# Redesigning a minibinder for a Ureibacillus core-binding domain protein

Our target was a core-binding (CB) domain-containing protein from Ureibacillus.

Target sequence: MILNKTSEQQALALSYEKVMQELSGYWKNDQWDPLDCPLYKKGAKIKKQSIKFKDTLNPRIKNELKYYFFKRLTNSEINMVTVWSNSSAINRLQDFILRFYSDIGSILDIPYEKFSIHYKTYLLEHGKSNFTVKGYLQLYNRIYSFFLDWYDQRQETEKDIWDVRKLDIDYNNSSYSYVINFTSIPMPFRNLAKRYIQKRVLIQESLSWGSAIQTMAKLQEFFKYIYKLFIAK

Starting binder sequence: MTFDDLLRDFARENPDFSDEQIRELARFFNEYAEASRAFFSEDMTPADALAAARRLERAEDDIDFEAFEKFLFFVLREMKRR

Predicted structure:
Amino acid sequence: MILNKTSEQQALALSYEKVMQELSGYWKNDQWDPLDCPLYKKGAKIKKQSIKFKDTLNPRIKNELKYYFFKRLTNSEINMVTVWSNSSAINRLQDFILRFYSDIGSILDIPYEKFSIHYKTYLLEHGKSNFTVKGYLQLYNRIYSFFLDWYDQRQETEKDIWDVRKLDIDYNNSSYSYVINFTSIPMPFRNLAKRYIQKRVLIQESLSWGSAIQTMAKLQEFFKYIYKLFIAK
Amino acid sequence: MTFDDLLRDFARENPDFSDEQIRELARFFNEYAEASRAFFSEDMTPADALAAARRLERAEDDIDFEAFEKFLFFVLREMKRR
């Protein structure tokens, strides 16, 4: 872990360089007029107000915000109607960062819990309803989670949630069961469970992805029992 | 039932495993438990955390997953008997 510190810093720098390289043309602008957007379809019912990225915002944070929306829009994970309808939430998040976190270089620089509590308090003090606060916090959560994953340079097999589509193996696409979540395994045994699944599925290829998903329930049961025998009493 | 009881019963049902293989499996779970317990200590220092991480990593590299798998299914079966 200490021996990998420089490698992590280099990987983070390379991931950010990719953000900068992919943001081009319209998406690099500080103002996104919905009618000029490459994804705009004539006749769409979209709020006409532009999304603006504030000039005084730290450029790296600004580019992270742009990249989040750019990537999800171009991957068809969110549509223009939703994004431009959230212009107030996007603007408020920037104002909050400018006021209280102007010196950070990444959305990830502030612990999630600290930022969330502070932002919630700020929104309530500015008269936002609990319903609106939930929506604004959810935007922050989605941006934070996106970059947590984006900057995570660990091989997929070192992560806590594995997506088979990133693992370069054959799998049955018809079930749409793409994910194994190791957080169901007691933390002391989580890496062991990962190495077991890695061995059987990726190295030996003696267990299919679908069977591995079913095996996770058995691993959870086994490790909870072993945990009680050794650790919890 | 203790972990030692489970291992003893496992060895009896799997005579193809040598005494050394059984001892290695026992060593693995004991070392893994020790390192994991340190991980949950309230007084963990950075040095203790690094030491625990290296012990877990070494244990993960050394394990015989074929023996591990057979033990895993044996334990699950024994849990159903209870």

All the structures and binding outcomes here were computed, not measured.

## Variant 1: M1S and F73Y

M1S and F73Y together appeared to improve predicted binding over the starting design. The binder's Phe73 had only grazed target Lys218, whereas Tyr73 settled against it. At the binder's tip, Ser1 gave up a faint contact with target Leu229, and neighbouring Thr2 packed there instead. Either change could have helped, and both were carried forward.

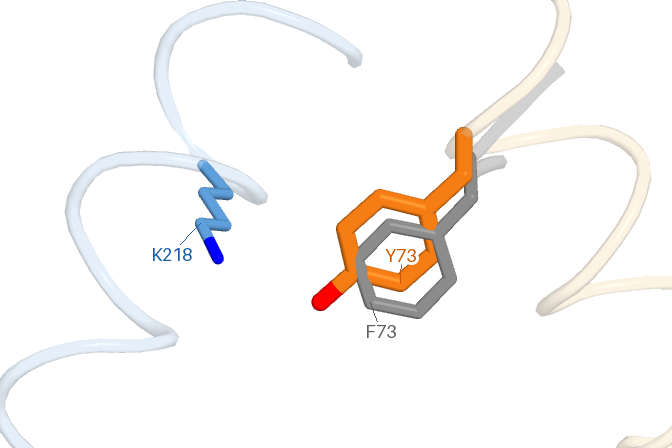
F73Y beside target Lys218, with the old side chain gray, the new one orange and the target residue blue. These views use one predicted model apiece and draw its polar contacts as dashes; a bond that most other predictions lack is treated as absent in the text.

## Variant 2: L50A, D61K and F65L

The L50A, D61K and F65L variant was predicted to bind more strongly than the best design so far. Binder Leu65 kept phenylalanine's contacts with target Arg195, Tyr196 and Lys199, though not Leu192. The binder's Lys61 brushed Arg195, Ala50 stayed off the interface, and Phe28 and Phe29 now reached target Phe189. Some other contacts disappeared, so the binder may have reseated itself. All three mutations were kept.

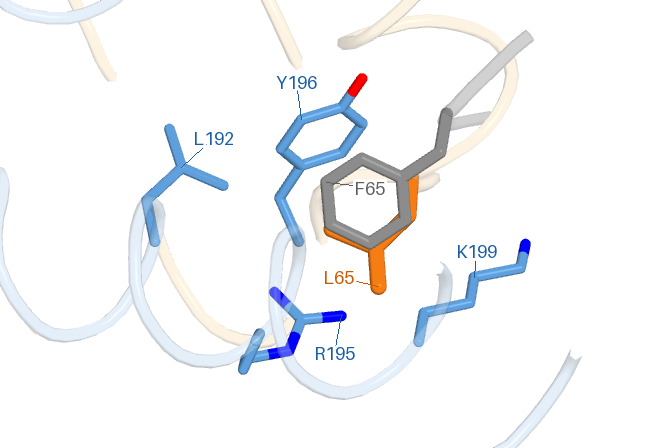
F65L among target Leu192, Arg195, Tyr196 and Lys199.

## Variant 3: S36N, L65Q and M79H

S36N, L65Q and M79H appeared highly detrimental to modelled binding and were dropped. Binder Asn36 met target Tyr227, and His79 stayed on target Tyr225. But Gln65 retained only target Lys199, and the binder's backbone hydrogen bonds to target Arg195 vanished. A polar amide may be a poor substitute for leucine against Tyr196's ring and Arg195's hydrocarbon stem on the target.

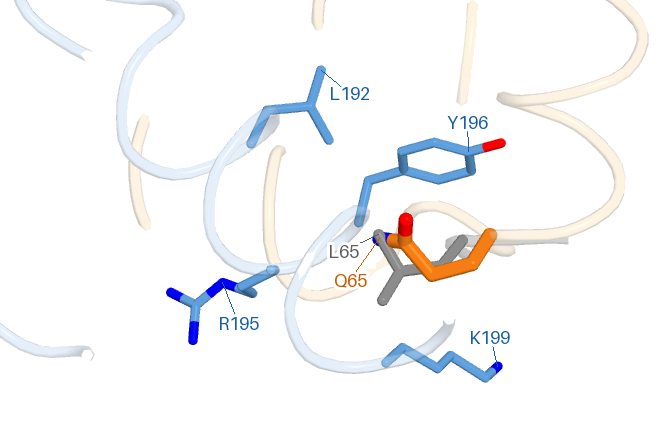
L65Q with target Leu192, Arg195, Tyr196 and Lys199.

## Variant 4: K61E, E69D and F71N

K61E, E69D and F71N were very unfavorable for predicted binding, giving no reliable bound structure, and were discarded. So consider what was replaced. Binder Glu69 had hydrogen-bonded to target Tyr196 and formed a salt bridge with Arg200, while binder Phe71 lay against target Phe222. Aspartate may have been too short, and asparagine too polar.

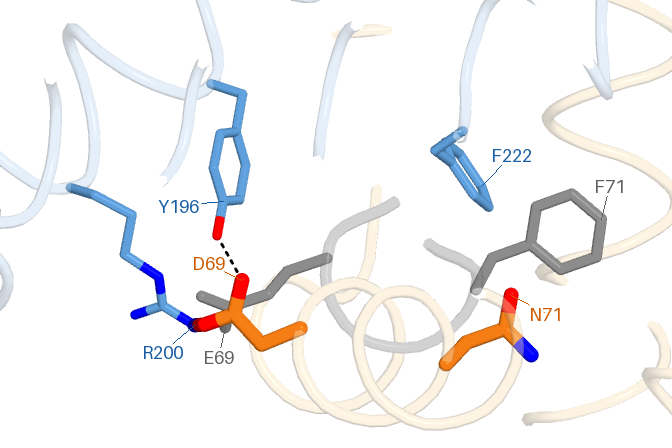
E69D and F71N near target Tyr196, Arg200 and Phe222.

## Variant 5: F3Y, E60V and L76G

F3Y, E60V and L76G appeared to impair computed binding severely and were not kept. The binder could no longer be placed with confidence. Its Phe3 had covered target Ile226 and Phe230, its Glu60 had paired with target Arg195, and its Leu76 had rested on target Lys218 and Phe222. Glycine removes packing and destabilizes helices, making L76G a plausible but unproven cause.

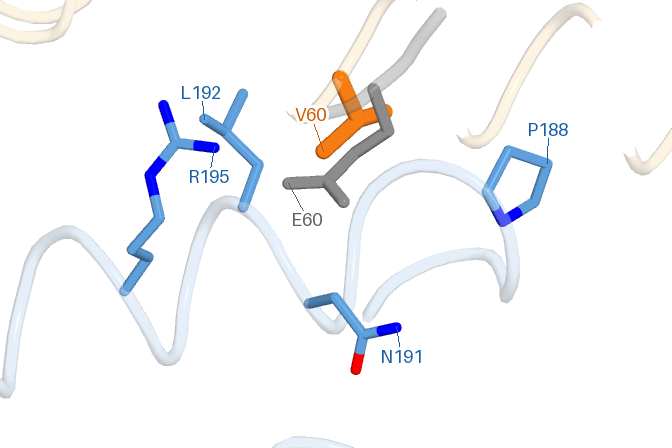
E60V beside target Pro188, Asn191, Leu192 and Arg195.

## Variant 6: F28Y and M79I

The F28Y and M79I variant was about level with the best design so far in predicted binding. Binder Tyr28 stayed on target Phe189 and Leu192 and added a hydrogen bond to the backbone of Pro188. Binder Ile79, like methionine, leaned on target Tyr225. Perhaps the new bond merely repaid the cost of taking a hydroxyl out of water. The pair was not adopted.

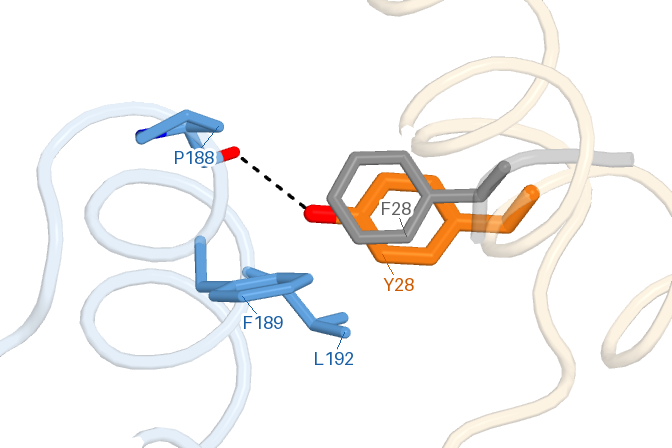
F28Y with target Pro188, Phe189 and Leu192.

## Variant 7: Y32T and F68G

Y32T and F68G appeared highly detrimental to predicted binding, yielded no dependable complex and were rejected. Binder Tyr32 had spanned target Pro188, Phe189 and Tyr227. Binder Phe68 had nestled among target Leu192, Tyr196, Leu219, Phe222 and Phe223. Removing both rings probably hollowed out the hydrophobic centre of the interface.

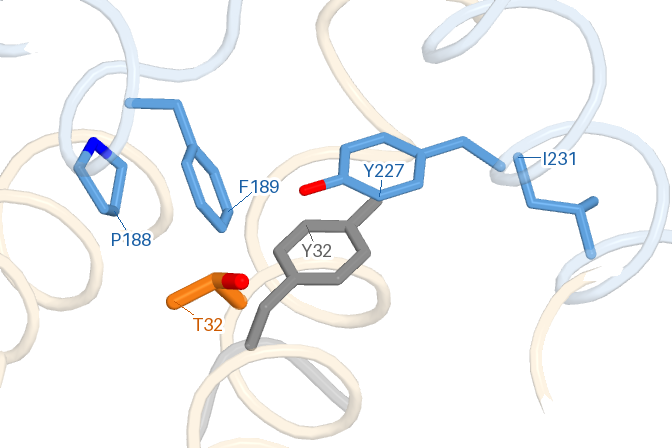
Y32T near target Pro188, Phe189, Tyr227 and Ile231.

## Variant 8: A33V and E66D

A33V and E66D were unfavorable for modelled binding and were left behind. Their own contacts explained little: binder Val33 still met target Phe230, and Asp66 still skimmed target Lys199. Farther off, target Arg195 lost its salt bridge with binder Glu60 and its backbone hydrogen bond with binder Ile63. The bulkier valine may have nudged the binder aside.

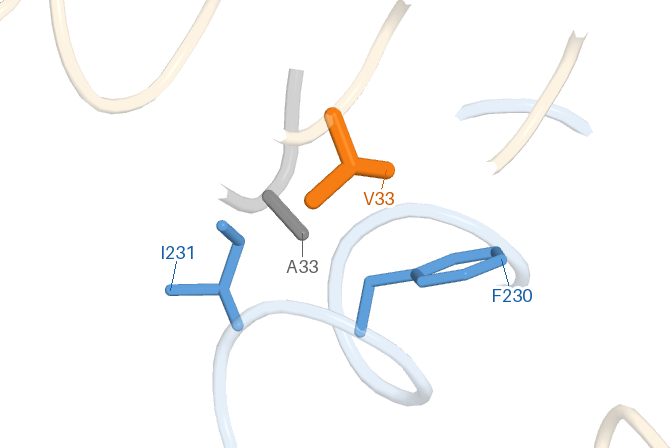
A33V beside target Phe230 and Ile231.

## Variant 9: L65A and E66G

L65A and E66G appeared to weaken predicted binding greatly and were discarded. Binder Ala65 fell short of target Arg195 and Tyr196, Gly66 made no lasting contact, and Ile63 again lost its backbone bond. Recall that glutamine lost the same packing. Position 65 seemed to need hydrophobic bulk, although glycine may also have loosened the helix.

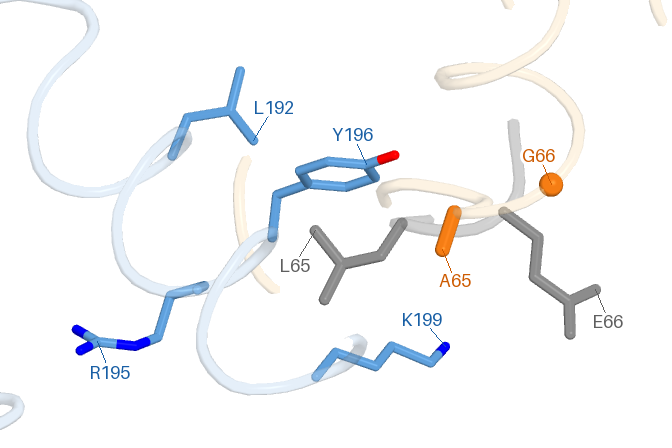
L65A and E66G with target Leu192, Arg195, Tyr196 and Lys199.

## Variant 10: Y32F, S36Q, E60G and M79I

The Y32F, S36Q, E60G and M79I variant was predicted to be a stronger binder than the best design so far. Binder Phe32 kept tyrosine's partners and added target Phe230, while Gln36, longer than serine, hydrogen-bonded to target Tyr227. Binder Ile79 remained on target Tyr225.

Binder Gly60 surrendered its packing and salt bridge but kept the backbone bond to target Arg195. Nearby, binder Leu56 reached target Pro188, and Glu57 hydrogen-bonded to target Asn191, suggesting that glycine let this helix approach more closely. No single mutation could be credited, and all four went forward.

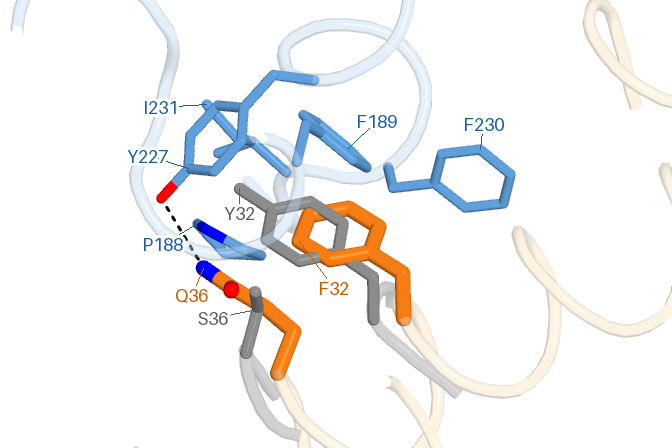
Y32F and S36Q among target Pro188, Phe189, Tyr227, Phe230 and Ile231.

## Variant 11: F32V, I63W and E69L

F32V, I63W and E69L appeared very damaging to computed binding, left the binder's placement uncertain and were dropped. Valine removed the binder's ring at position 32, and leucine could not reproduce Glu69's polar bonds to target Tyr196 and Arg200. Tryptophan may also have crowded target Leu192, where binder Ile63 had fitted.

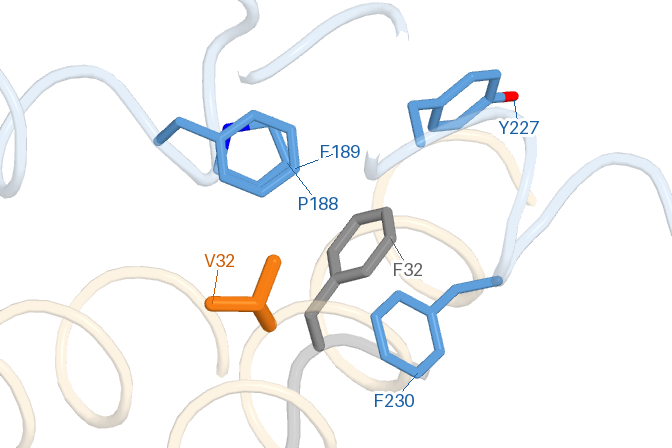
F32V near target Pro188, Phe189, Tyr227 and Phe230.

## Variant 12: F28Y, L72F and K80R

F28Y, L72F and K80R were roughly neutral for predicted binding and were not retained. Binder Tyr28 again bonded to the target backbone, and Arg80 formed a salt bridge with target Glu221. Binder Phe72 extended beyond target Leu219 and Phe222 to Thr215 and Lys218, but binder Tyr73 lost its packing on that lysine, possibly offsetting the gain.

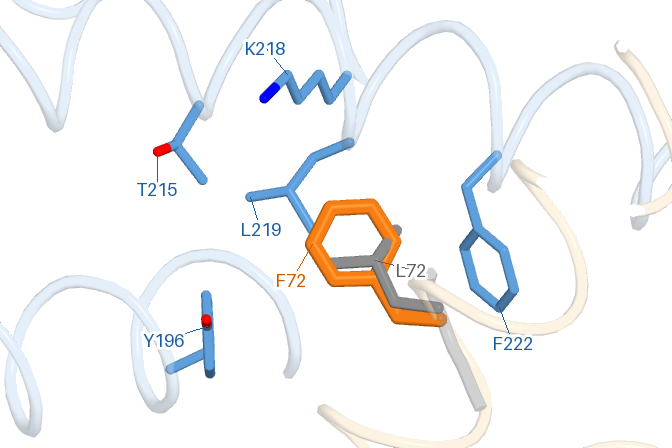
L72F among target Tyr196, Thr215, Lys218, Leu219 and Phe222.

## Variant 13: F32M, G60D, F71I and L76Y

F32M, G60D, F71I and L76Y appeared to impair modelled binding sharply and were rejected. Binder Met32 traded target Pro188, Tyr227 and Phe230 for Phe223 and Ile226. Binder Ile71 scarcely reached target Phe222, and Tyr76 no longer packed against it. These losses on aromatic surfaces probably outweighed binder Asp60's new salt bridge with target Arg195.

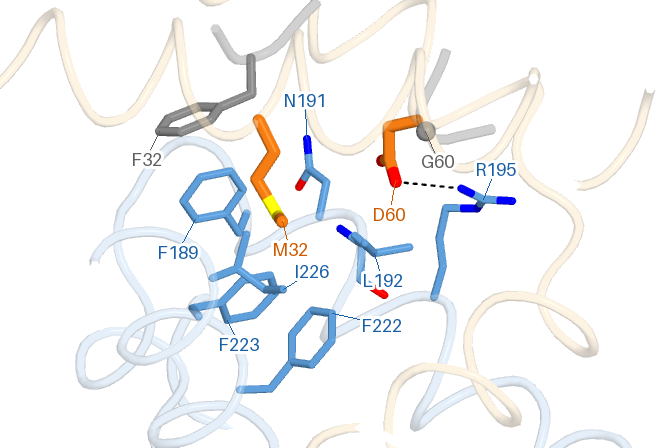
F32M and G60D with target Phe189, Leu192, Arg195, Phe223 and Ile226.

## Variant 14: F28Y and L72F

The F28Y and L72F variant was essentially no different from the best design so far in predicted binding, and was set aside. Binder Tyr28 bonded to the backbone of target Pro188, and Phe72 again took over target Lys218 from binder Tyr73. This was variant 12 without K80R, so that salt bridge had apparently added little.

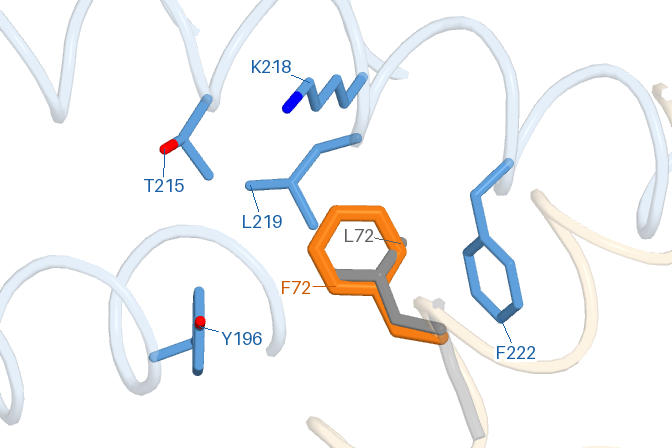
L72F beside target Tyr196, Thr215, Lys218, Leu219 and Phe222.

## Variant 15: A33G and L56F

A33G and L56F together appeared largely inconsequential for computed binding and were not kept. Binder Phe56 touched target Phe189 as well as Pro188. Meanwhile, binder Gly33 hardly reached target Phe230, and the binder's Phe3 and Phe29 shed some hydrophobic contacts. Gains and losses may have cancelled.

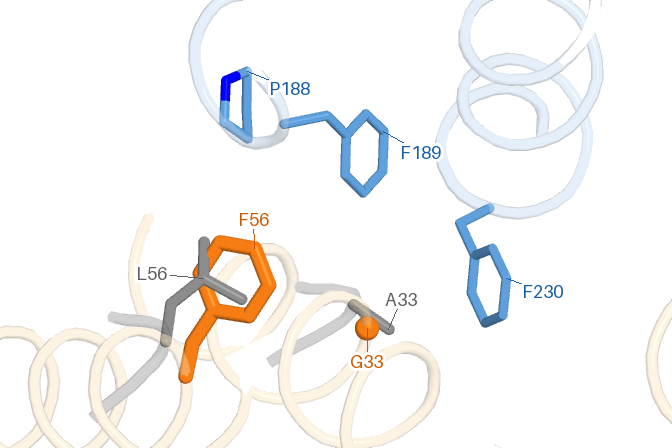
L56F and A33G near target Pro188, Phe189 and Phe230.

## Variant 16: A33G, F39L, E42P and K61P

A33G, F39L, E42P and K61P were unfavorable for predicted binding and were discarded. Binder positions 39 and 42 stayed off the interface, and Gly33 again only grazed target Phe230. Binder Pro61 gained a backbone hydrogen bond with target Arg195, but Ile63 lost its own, and Glu57 let go of target Asn191. Proline may have distorted the end of the binder's third helix.

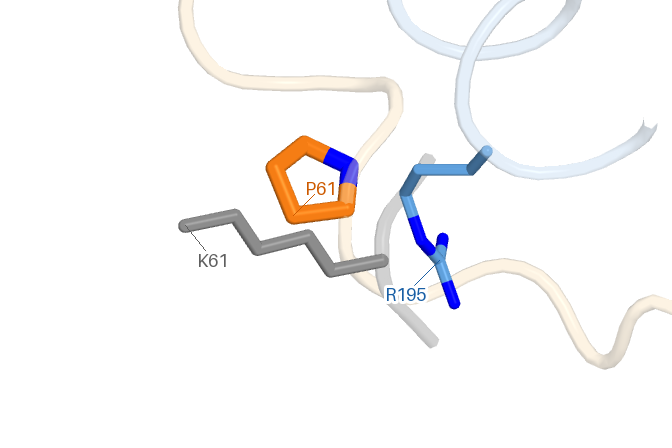
K61P beside target Arg195.

## What the target wants from a binder

Variant 10 was the best overall, with a confidently modelled interface and far better predicted binding than the start. It carried M1S, Y32F, S36Q, L50A, E60G, D61K, F65L, F73Y and M79I.

Final binder sequence: STFDDLLRDFARENPDFSDEQIRELARFFNEFAEAQRAFFSEDMTPADAAAAARRLERAGKDIDLEAFEKFLYFVLREIKRR

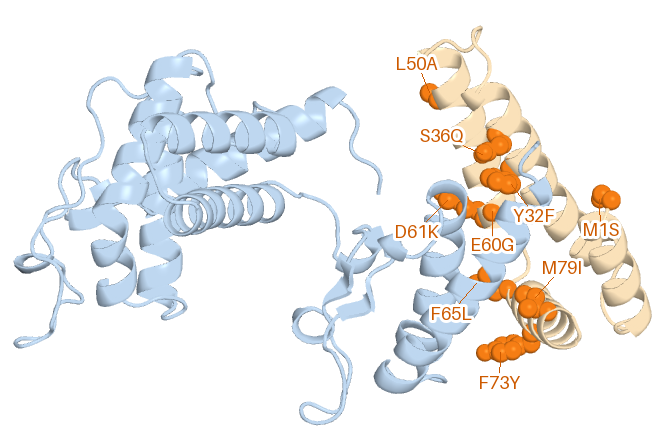
The final complex, with the target pale blue, the binder pale orange and side chains that differ from the start as orange spheres.

Because mutations came in groups, our lessons about single positions are inferences. The predictions favored a broad hydrophobic face: binder phenylalanines at 3, 28, 29, 32, 68 and 71 and leucines at 72 and 76, covering the target around Phe189, Leu192, Phe222 and Phe230. Around this, they favored binder Leu65 against target Arg195 and Tyr196, Glu69 reaching target Tyr196 and Arg200, and Gln36 bonding to target Tyr227. Backbone bonds from binder positions 60 and 63 to target Arg195 seemed to matter more than a salt bridge there.

The predictions tolerated tyrosine at binder position 28, phenylalanine at 72, and methionine or isoleucine at 79. They disfavored variants that removed the rings at 32, 68 or 71, made 65 small or polar, or replaced Glu69 or Leu76.